Engineer: What surface of the target does this binder cover?

Analyst: The target is an HPt domain-containing protein from Blastocladiales, possibly just one domain of it. A 63-residue minibinder lays two helices across a mostly helical patch, where leucine, methionine and phenylalanine side chains are bordered by polar and acidic ones. Nothing here has been made or tested, so every structure and every effect on binding is a prediction.

Engineer: The target sequence is MPGTPLPADVVEMAIFEQLLEMDDDARIHHTPRRRPAAGPLLPLLRARASRPVISTAAAVPWSADPGFSQSLVDNFFEQADGTLKEMQLSLASQNLEALSRQGHFLKGSAAALGIVKLKKAFEKIQYLGQGKDESGAGSSAPDQALARIAQLMNDVNAALAEAHRAFAAYYQ

The starting binder is MTKKEKDKRLFRRLKERYEEIRASAPEQARSGDSPGVPRSILRLDILASFLKMNYKILDKYDQ

Folding the sequences together gives this model.
Amino acid sequence: MPGTPLPADVVEMAIFEQLLEMDDDARIHHTPRRRPAAGPLLPLLRARASRPVISTAAAVPWSADPGFSQSLVDNFFEQADGTLKEMQLSLASQNLEALSRQGHFLKGSAAALGIVKLKKAFEKIQYLGQGKDESGAGSSAPDQALARIAQLMNDVNAALAEAHRAFAAYYQ
Amino acid sequence: MTKKEKDKRLFRRLKERYEEIRASAPEQARSGDSPGVPRSILRLDILASFLKMNYKILDKYDQ
């Protein structure tokens, strides 16, 4: 059972539910190599006179990998943390092209997780880095784009922290 | 396991899930009374987004 429900203003559940429906505990646990009743535990227990680690070994094999949805969530936050550090450097060097690529890099997966605030912010950064205004229909001067991207980075940092806390409580 | 190996493993899981859903989609597409987009199409779009991101991650390892 999930822990704390995801707040609706943080994650659009109509989208994220599709990912949850791809979680299949039976699929993860159907690997034959993980079923041998006497396999790894009994060979380790051949040192029957020495039992200092027996309980540790018994606990580890039953700790399955994170579910599929949690793996994608973890993957997203790992990439987002790294990319945001790169974006801060790109902003400092006034590199609009890099900012556009970096925003585009995360936009798709943020949308796929249902984190609408992040998807919208990355889309705006992408457009501004291309010389467009944040709607994508007009244009922007480079100084105006850089100033607006700096503001949007504050929104991104806040939305990312908010989503990270929500998912951590959910998968707890 | 190294970060590279973890990323390759996740990409494999993504591809496997994508192909499983794609293989089951013909039954839904054959429903003549279904006017909307099947859930399988929405799920394939979600997986495609992660496949694209993770493909770019793996491509960087080859540079």

How do they meet?

Analyst: On binder helix 1, L10 and L14 lie against target L72, and R13 and R17 against target F68. Helix 2 runs from R43, beside target E21, through I46, L47 and F50 to M53 and I57, near target Q79. Each trial mutates the incumbent, meaning the best binder so far, and is compared with it.

Engineer: Evaluate E20->L/L47->D: better binder, worse binder, or equivalent?

Analyst: A far worse binder, by prediction. Binder L47 rests against target M22 and F68, while binder E20 has no steady partner. The variant cannot be placed reliably, so its contacts are unknown. Pressing a carboxylate against those greasy side chains is the likelier problem.

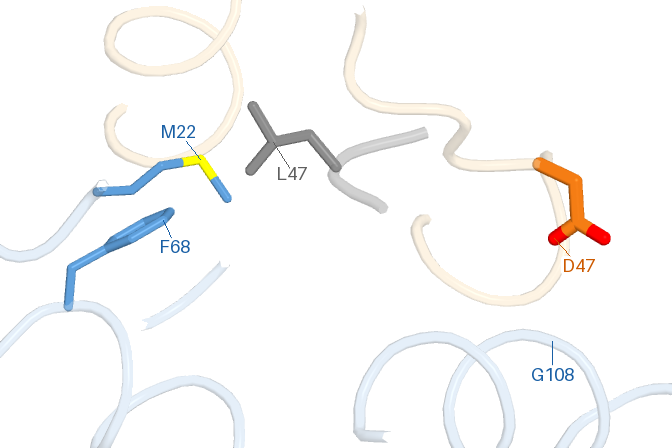
L47->D overlaid on the earlier pose near target M22, F68 and G108, with the old side chain gray, the new one orange and target residues blue. Here and below, any dashes link polar atoms that lie close in one sampled model; some don't hold up in repeat predictions, and the text doesn't count them.

Engineer: True or false: with K3->Y/R39->N/R43->E/K56->Y, the binder no longer binds as well as the incumbent.

Analyst: True, it is predicted to bind far less well, and no trustworthy pose emerges. Binder R43 hydrogen-bonds to target Q18 and forms a salt bridge with E21, which a glutamate would probably repel. Binder K3's bridge to target E78 and K56's contact with target F105 are also at stake, so the blame is uncertain.

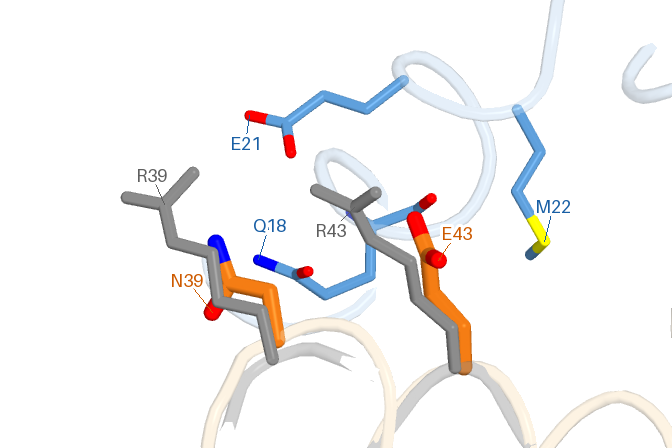
R43->E and R39->N overlaid on the earlier pose, with target Q18, E21 and M22.

Engineer: What does L42->R/I57->A do to affinity?

Analyst: It lowers predicted affinity sharply. Binder R42 keeps the leucine's contact with target Q18 and adds a hydrogen bond, but binder R43 loses its own bond to Q18. The short A57 hardly reaches target Q79, which the isoleucine covers. The result may reflect one hydrogen bond merely replacing another while packing thins.

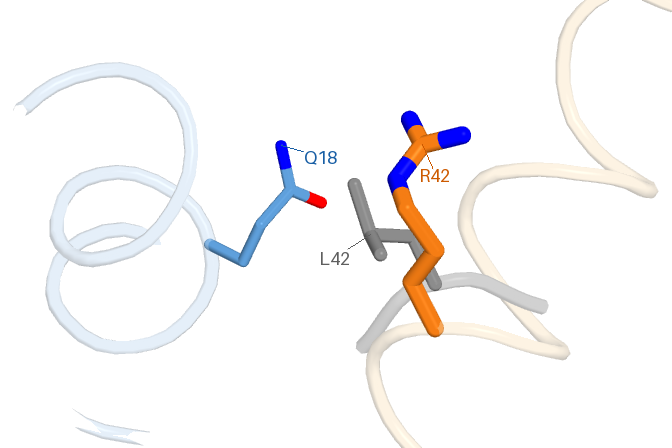
L42->R beside target Q18.

Engineer: Does L42->F/F50->K hurt binding?

Analyst: Yes, badly in the prediction, which finds no dependable arrangement. Binder F50 sits in a largely nonpolar pocket formed by target L72, F76, S109, A112 and L113. A lysine there would probably bury an unpaired charge, though the extra bulk beside target Q18 at binder position 42 may also matter.

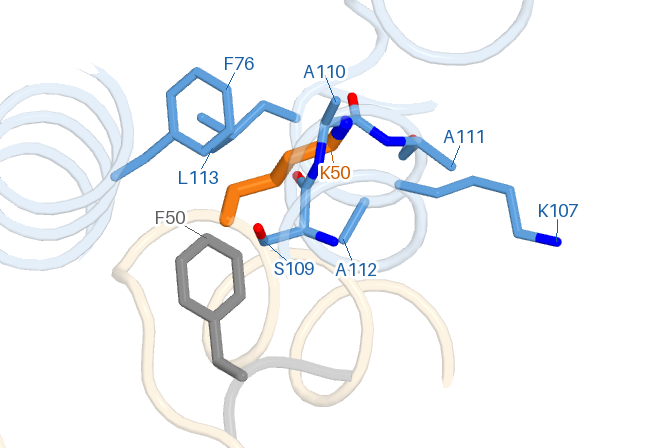
F50->K overlaid on the earlier pose, among target residues including F76, S109, A112 and L113.

Engineer: Briefly: K3->E/S49->A/F50->L/M53->F and binding?

Analyst: No real effect is predicted, so the incumbent stays. Binder L50 contacts target L19, L72 and A112 but lets go of F76, which the new binder F53 picks up. Binder E3 turns a salt bridge with target E78 into a like-charge pairing, and A49 only grazes target G108. Gains and losses may cancel.

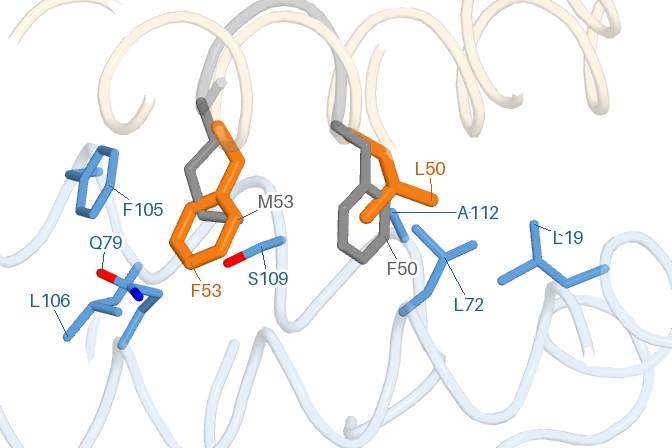
F50->L and M53->F among target residues including L19, L72, Q79 and F105.

Engineer: Is R43->A/I57->F a better, worse or equivalent binder?

Analyst: Much worse, as modelled, with no credible pose. Alanine cannot reproduce binder R43's bonds to target Q18 and E21 or its reach across M22, which plausibly explains the drop. The larger ring replacing binder I57 beside target Q79 could contribute too.

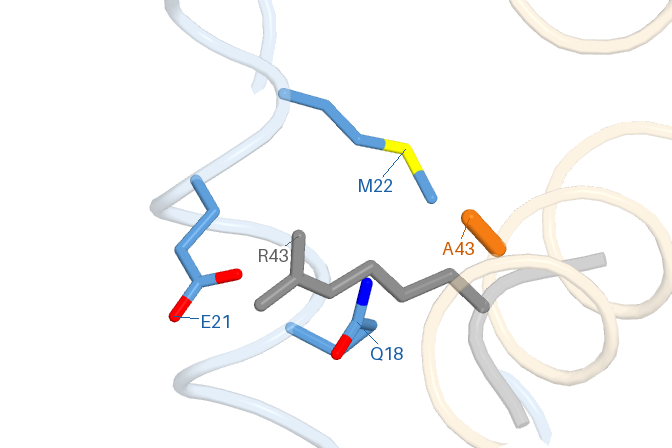
R43->A with target Q18, E21 and M22.

Engineer: True or false: I21->V/L47->P leaves the binder weaker than the incumbent.

Analyst: True, far weaker by prediction, and its placement is unresolved. Binder I21 and L47 both touch target M22, and L47 also meets F68. Valine shortens one side chain, while proline removes a backbone hydrogen-bond donor in helix 2 and may distort it.

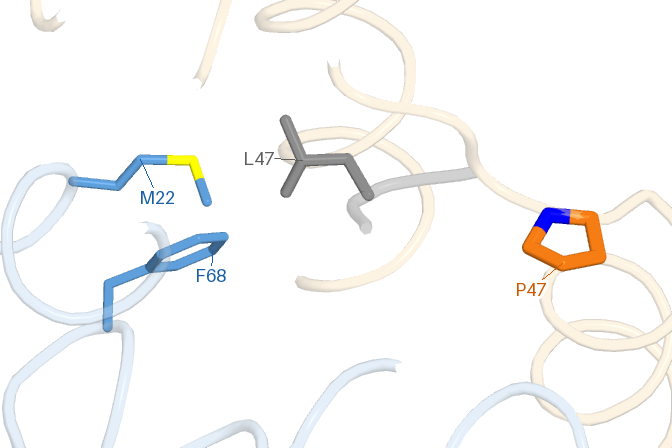
L47->P overlaid on the earlier pose near target M22 and F68.

Engineer: How does R39->H/N54->L affect affinity?

Analyst: Predicted affinity holds steady, and neither mutation is kept. Binder H39 settles against target Q18, which the arginine only brushes. Binder L54 cannot make the asparagine's hydrogen bond to target N75, but binder D7 now supplies one, perhaps compensating.

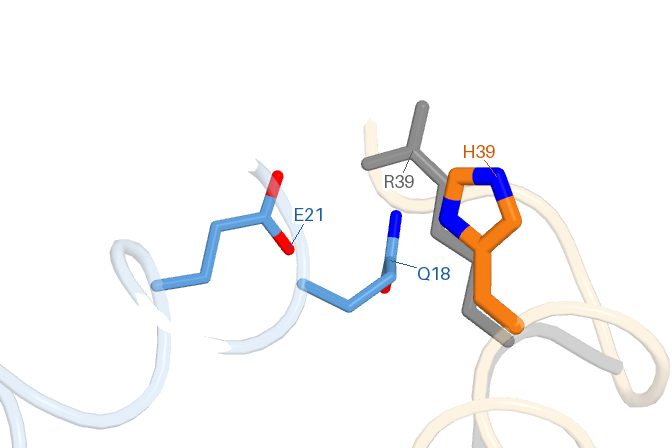
R39->H near target Q18 and E21.

Engineer: Does R43->K/K52->D hurt binding?

Analyst: No, it is predicted to help, and this becomes the incumbent. Binder K43 retains the arginine's hydrogen bond to target Q18, salt bridge to E21 and contact with M22, consistent with a need for a long, positive side chain. Binder position 52 has no steady partner before or after, so the contacts leave the gain unexplained.

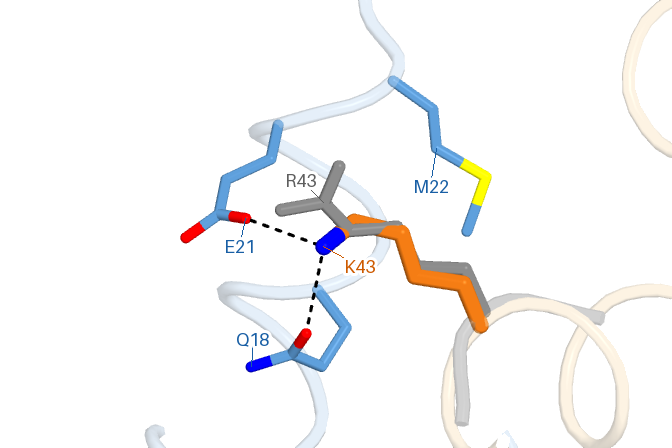
R43->K with target Q18, E21 and M22.

Engineer: In brief, D7->S/L10->N/K43->H/M53->Y and binding?

Analyst: Predicted binding is severely impaired, and the pose is too uncertain to read. Histidine is shorter than binder K43 and mostly neutral, so it probably cannot hold target E21. Asparagine replaces binder L10's nonpolar contact with target L72, and tyrosine brings a hydroxyl to M53's site by target F105. Any of these could be costly.

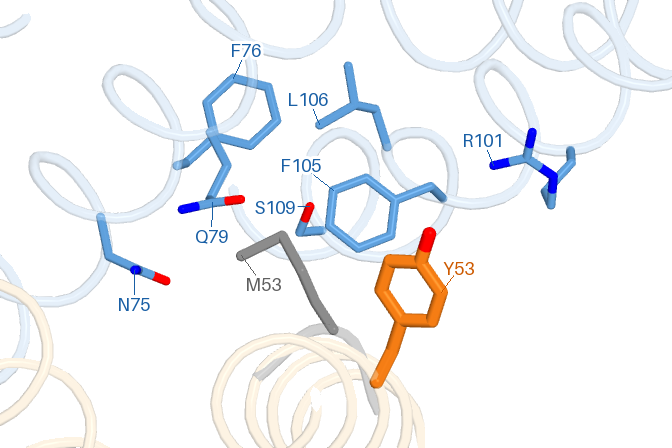
M53->Y overlaid on the earlier pose, near target residues including F76, Q79 and F105.

Engineer: Evaluate F50->V/I57->E against the incumbent.

Analyst: A much worse binder in the prediction. Binder V50 keeps target L72 but loses S109, A112 and L113, and binder E57 only skims target Q79. A new salt bridge from binder K6 to target E78 does not rescue it. Valine seems too small for a pocket that tolerates leucine, though E57 may share the blame.

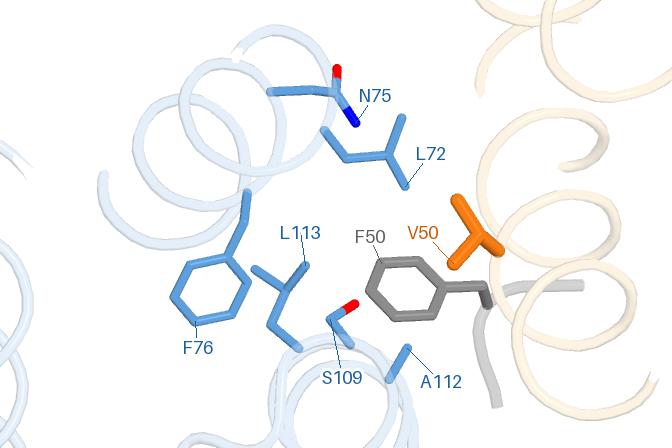
F50->V among target residues including L72, S109, A112 and L113.

Engineer: True or false: with K3->E/P26->I, binding falls below the incumbent's.

Analyst: False, it is predicted to bind better, and both mutations carry forward. The contacts do not say why. Binder K3 is only loosely near target E78 in the incumbent, E3 puts a like charge there, and binder I26 has no steady partner. Removing a proline might steady helix 1, but that is conjecture.

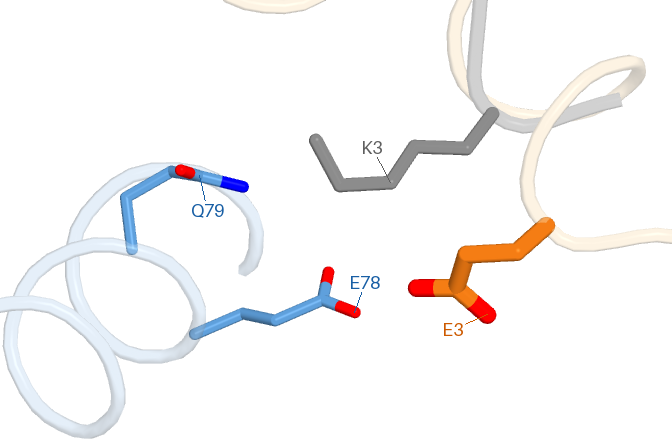
K3->E near target E78 and Q79.

Engineer: What does K15->E/M53->F/N54->Q/Y55->E do to affinity?

Analyst: It raises computed affinity, giving a new incumbent with a shifted pose. Binder F53 keeps the methionine's contacts with target Q79, F105 and S109 and adds F76 and L106. Binder F50 trades target F76 for L19, Q54 preserves the hydrogen bond to target N75, and E15 and E55 contribute little contact. Fuller packing may help, but F53 also appears in an earlier neutral trial, so it cannot take sole credit.

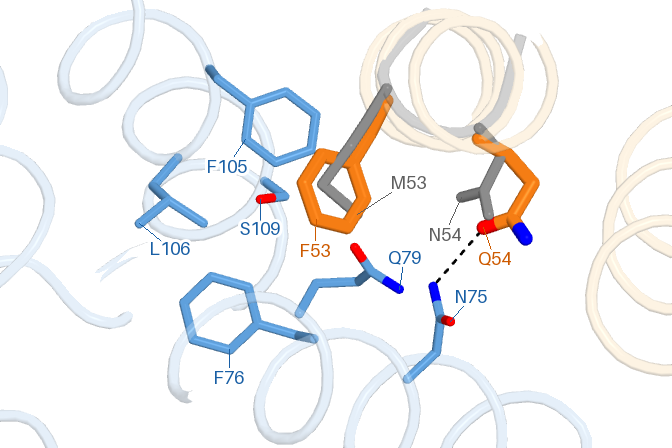
M53->F and N54->Q, with the old binder laid onto the new pose, near target residues including N75, F76, F105 and L106.

Engineer: Does R9->Q/R13->K/R30->E/F53->E hurt binding?

Analyst: Yes, the predicted loss is large, and the pose moves. Of the ring's partners, binder E53 keeps only target F105. Binder Q9 loses the salt bridge to target D65, and K13 gives up the arginine's links to target D24, P66, F68 and S71, touching W62 instead. Binder E30 gains a bridge to target R46, apparently too little to offset losses on both helices.

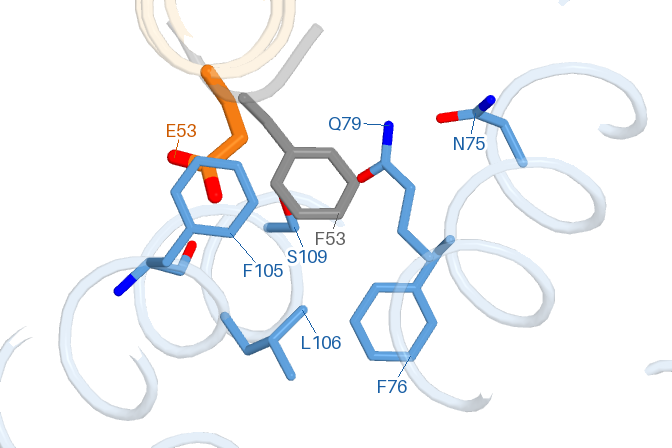
F53->E among target residues including F76, Q79, F105 and L106.

Engineer: Briefly: D7->E/F50->L and binding?

Analyst: No meaningful change is expected, and the incumbent stands. The longer binder E7 hydrogen-bonds to target N75 and Q79 but approaches the negative E78. Binder L50 holds target L19, S109 and A112 while losing L72 and L113. Again, leucine looks adequate in this pocket.

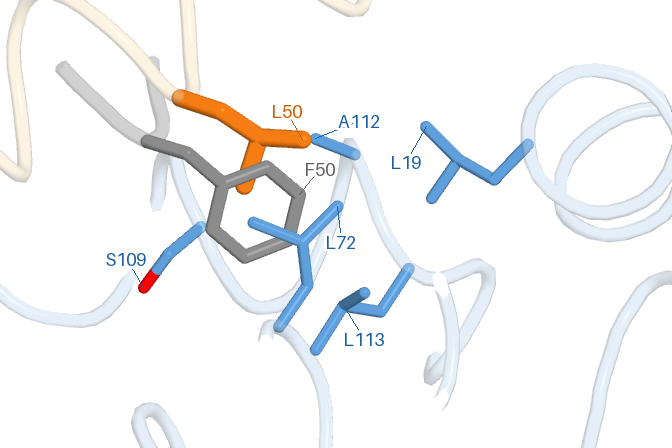
F50->L with target L19, L72, S109, A112 and L113.

Engineer: Is R30->F/K43->N better, worse or equivalent?

Analyst: Far worse by prediction, without a reliable pose. Binder R30 merely grazes target P36, whereas K43 engages target Q18, E21 and M22. The short, neutral asparagine is the stronger suspect, since every variant lacking arginine or lysine there fares poorly.

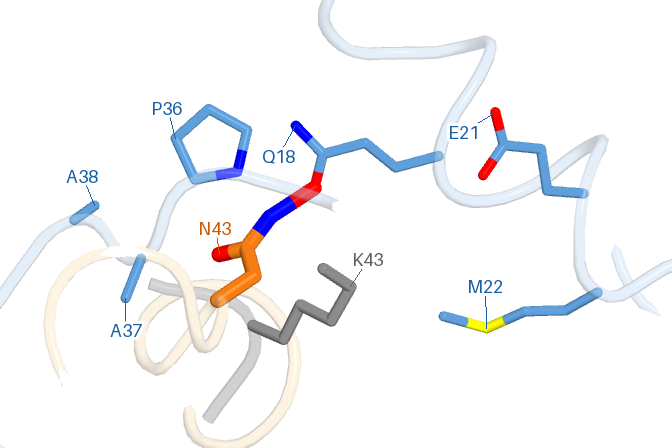
K43->N near target residues including Q18, E21 and M22.

Engineer: True or false: D7->E/K8->A makes the binder weaker than the incumbent.

Analyst: False, it is predicted to bind about as well, so nothing is adopted. Binder E7 again bonds to target N75 and Q79, while A8, replacing an unengaged lysine, brushes target S55 and A57. As the pose shifts, binder R12 gains contacts with that loop, but binder R13 and R17 lose their salt bridges to target D24, perhaps an even exchange.

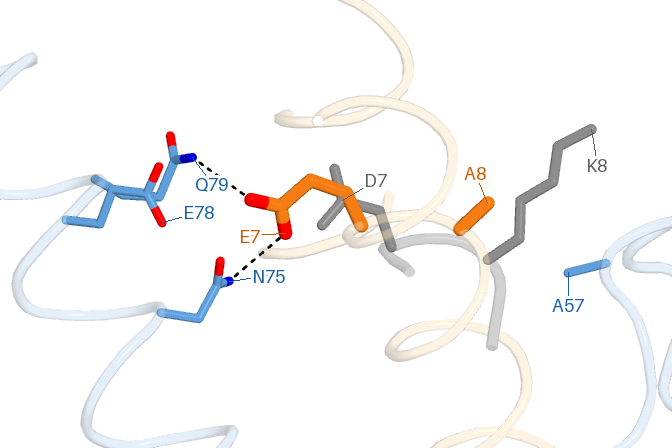
D7->E and K8->A with target A57, N75, E78 and Q79.

Engineer: What does A29->V/L51->I do to affinity?

Analyst: Nothing meaningful in the prediction, and the incumbent remains. Binder position 29 has no steady partner either way. Binder I51 gains a contact with target R48, and binder R13 a bridge to target D65, but these additions along target loops seem to count for little.

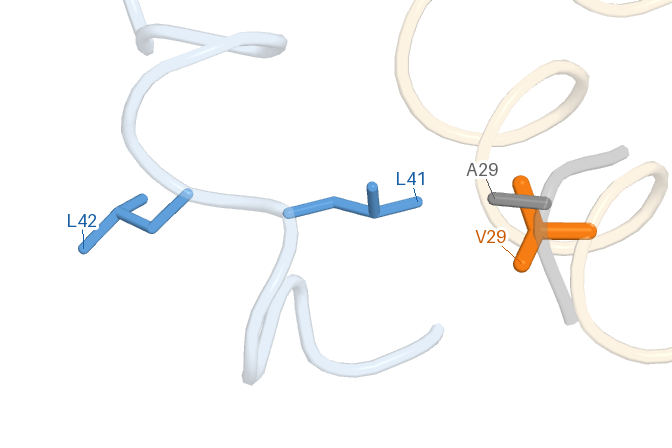
A29->V near target L41 and L42.

Engineer: Does R17->Y/A29->M/L44->F/I57->F hurt binding?

Analyst: Yes, heavily, as modelled, and the pose shifts. Binder Y17 still touches target M22 but loses the arginine's bond to that backbone, its salt bridge to D24 and its contact with F68. Binder F57 leaves target F105 for N75 and E78 while keeping Q79. Binder F44 retains target L45, and M29 just brushes target L41. The changes at 17 and 57 are the likeliest causes.

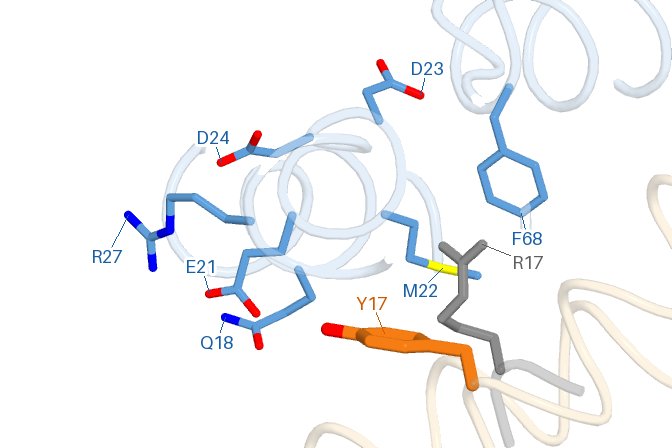
R17->Y among target residues including M22, D24, R27 and F68.

Engineer: Which design is best overall?

Analyst: The one carrying K3->E/K15->E/P26->I/R43->K/K52->D/M53->F/N54->Q/Y55->E. It is predicted to bind far better than the start, with a confidently modelled interface.

Its sequence is MTEKEKDKRLFRRLEERYEEIRASAIEQARSGDSPGVPRSILKLDILASFLDFQEKILDKYDQ

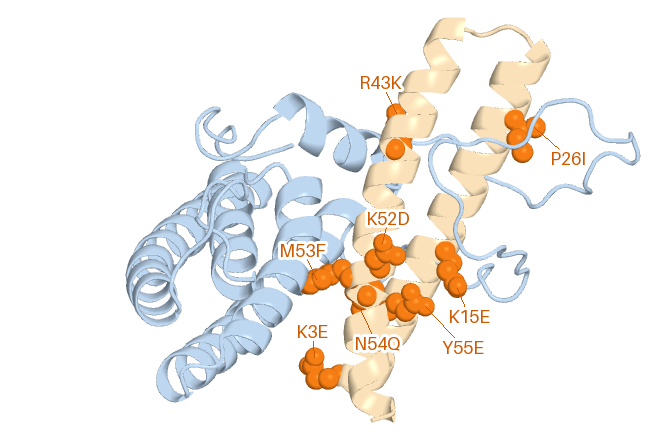
The whole final complex, with the target pale blue, the binder pale orange and side chains that differ from the start as orange spheres.

Engineer: So what does this target want from a binder?

Analyst: Every trial combines mutations, so single positions are judged by inference. The predictions favor a nonpolar core along helix 2: leucine at binder position 47 against target M22 and F68, phenylalanine or leucine at 50 by target A112, and phenylalanine at 53, where methionine also serves, against target F76 and F105. Isoleucine suits 57 beside target Q79, since every variant replacing it does much worse.

Around that core, they favor lysine or arginine at binder position 43 for target Q18 and E21. On helix 1, the best design keeps L10 and L14 against target L72, and arginines at 9, 13 and 17 facing target D65 and D24.

The predictions argue against charges at binder positions 47, 50 and 53, proline at 47, a side chain as small as valine at 50, and anything neutral or acidic at 43. Extra hydrogen bonds or loop contacts at the rim bring no dependable predicted gain, so the core and its charged anchors come first.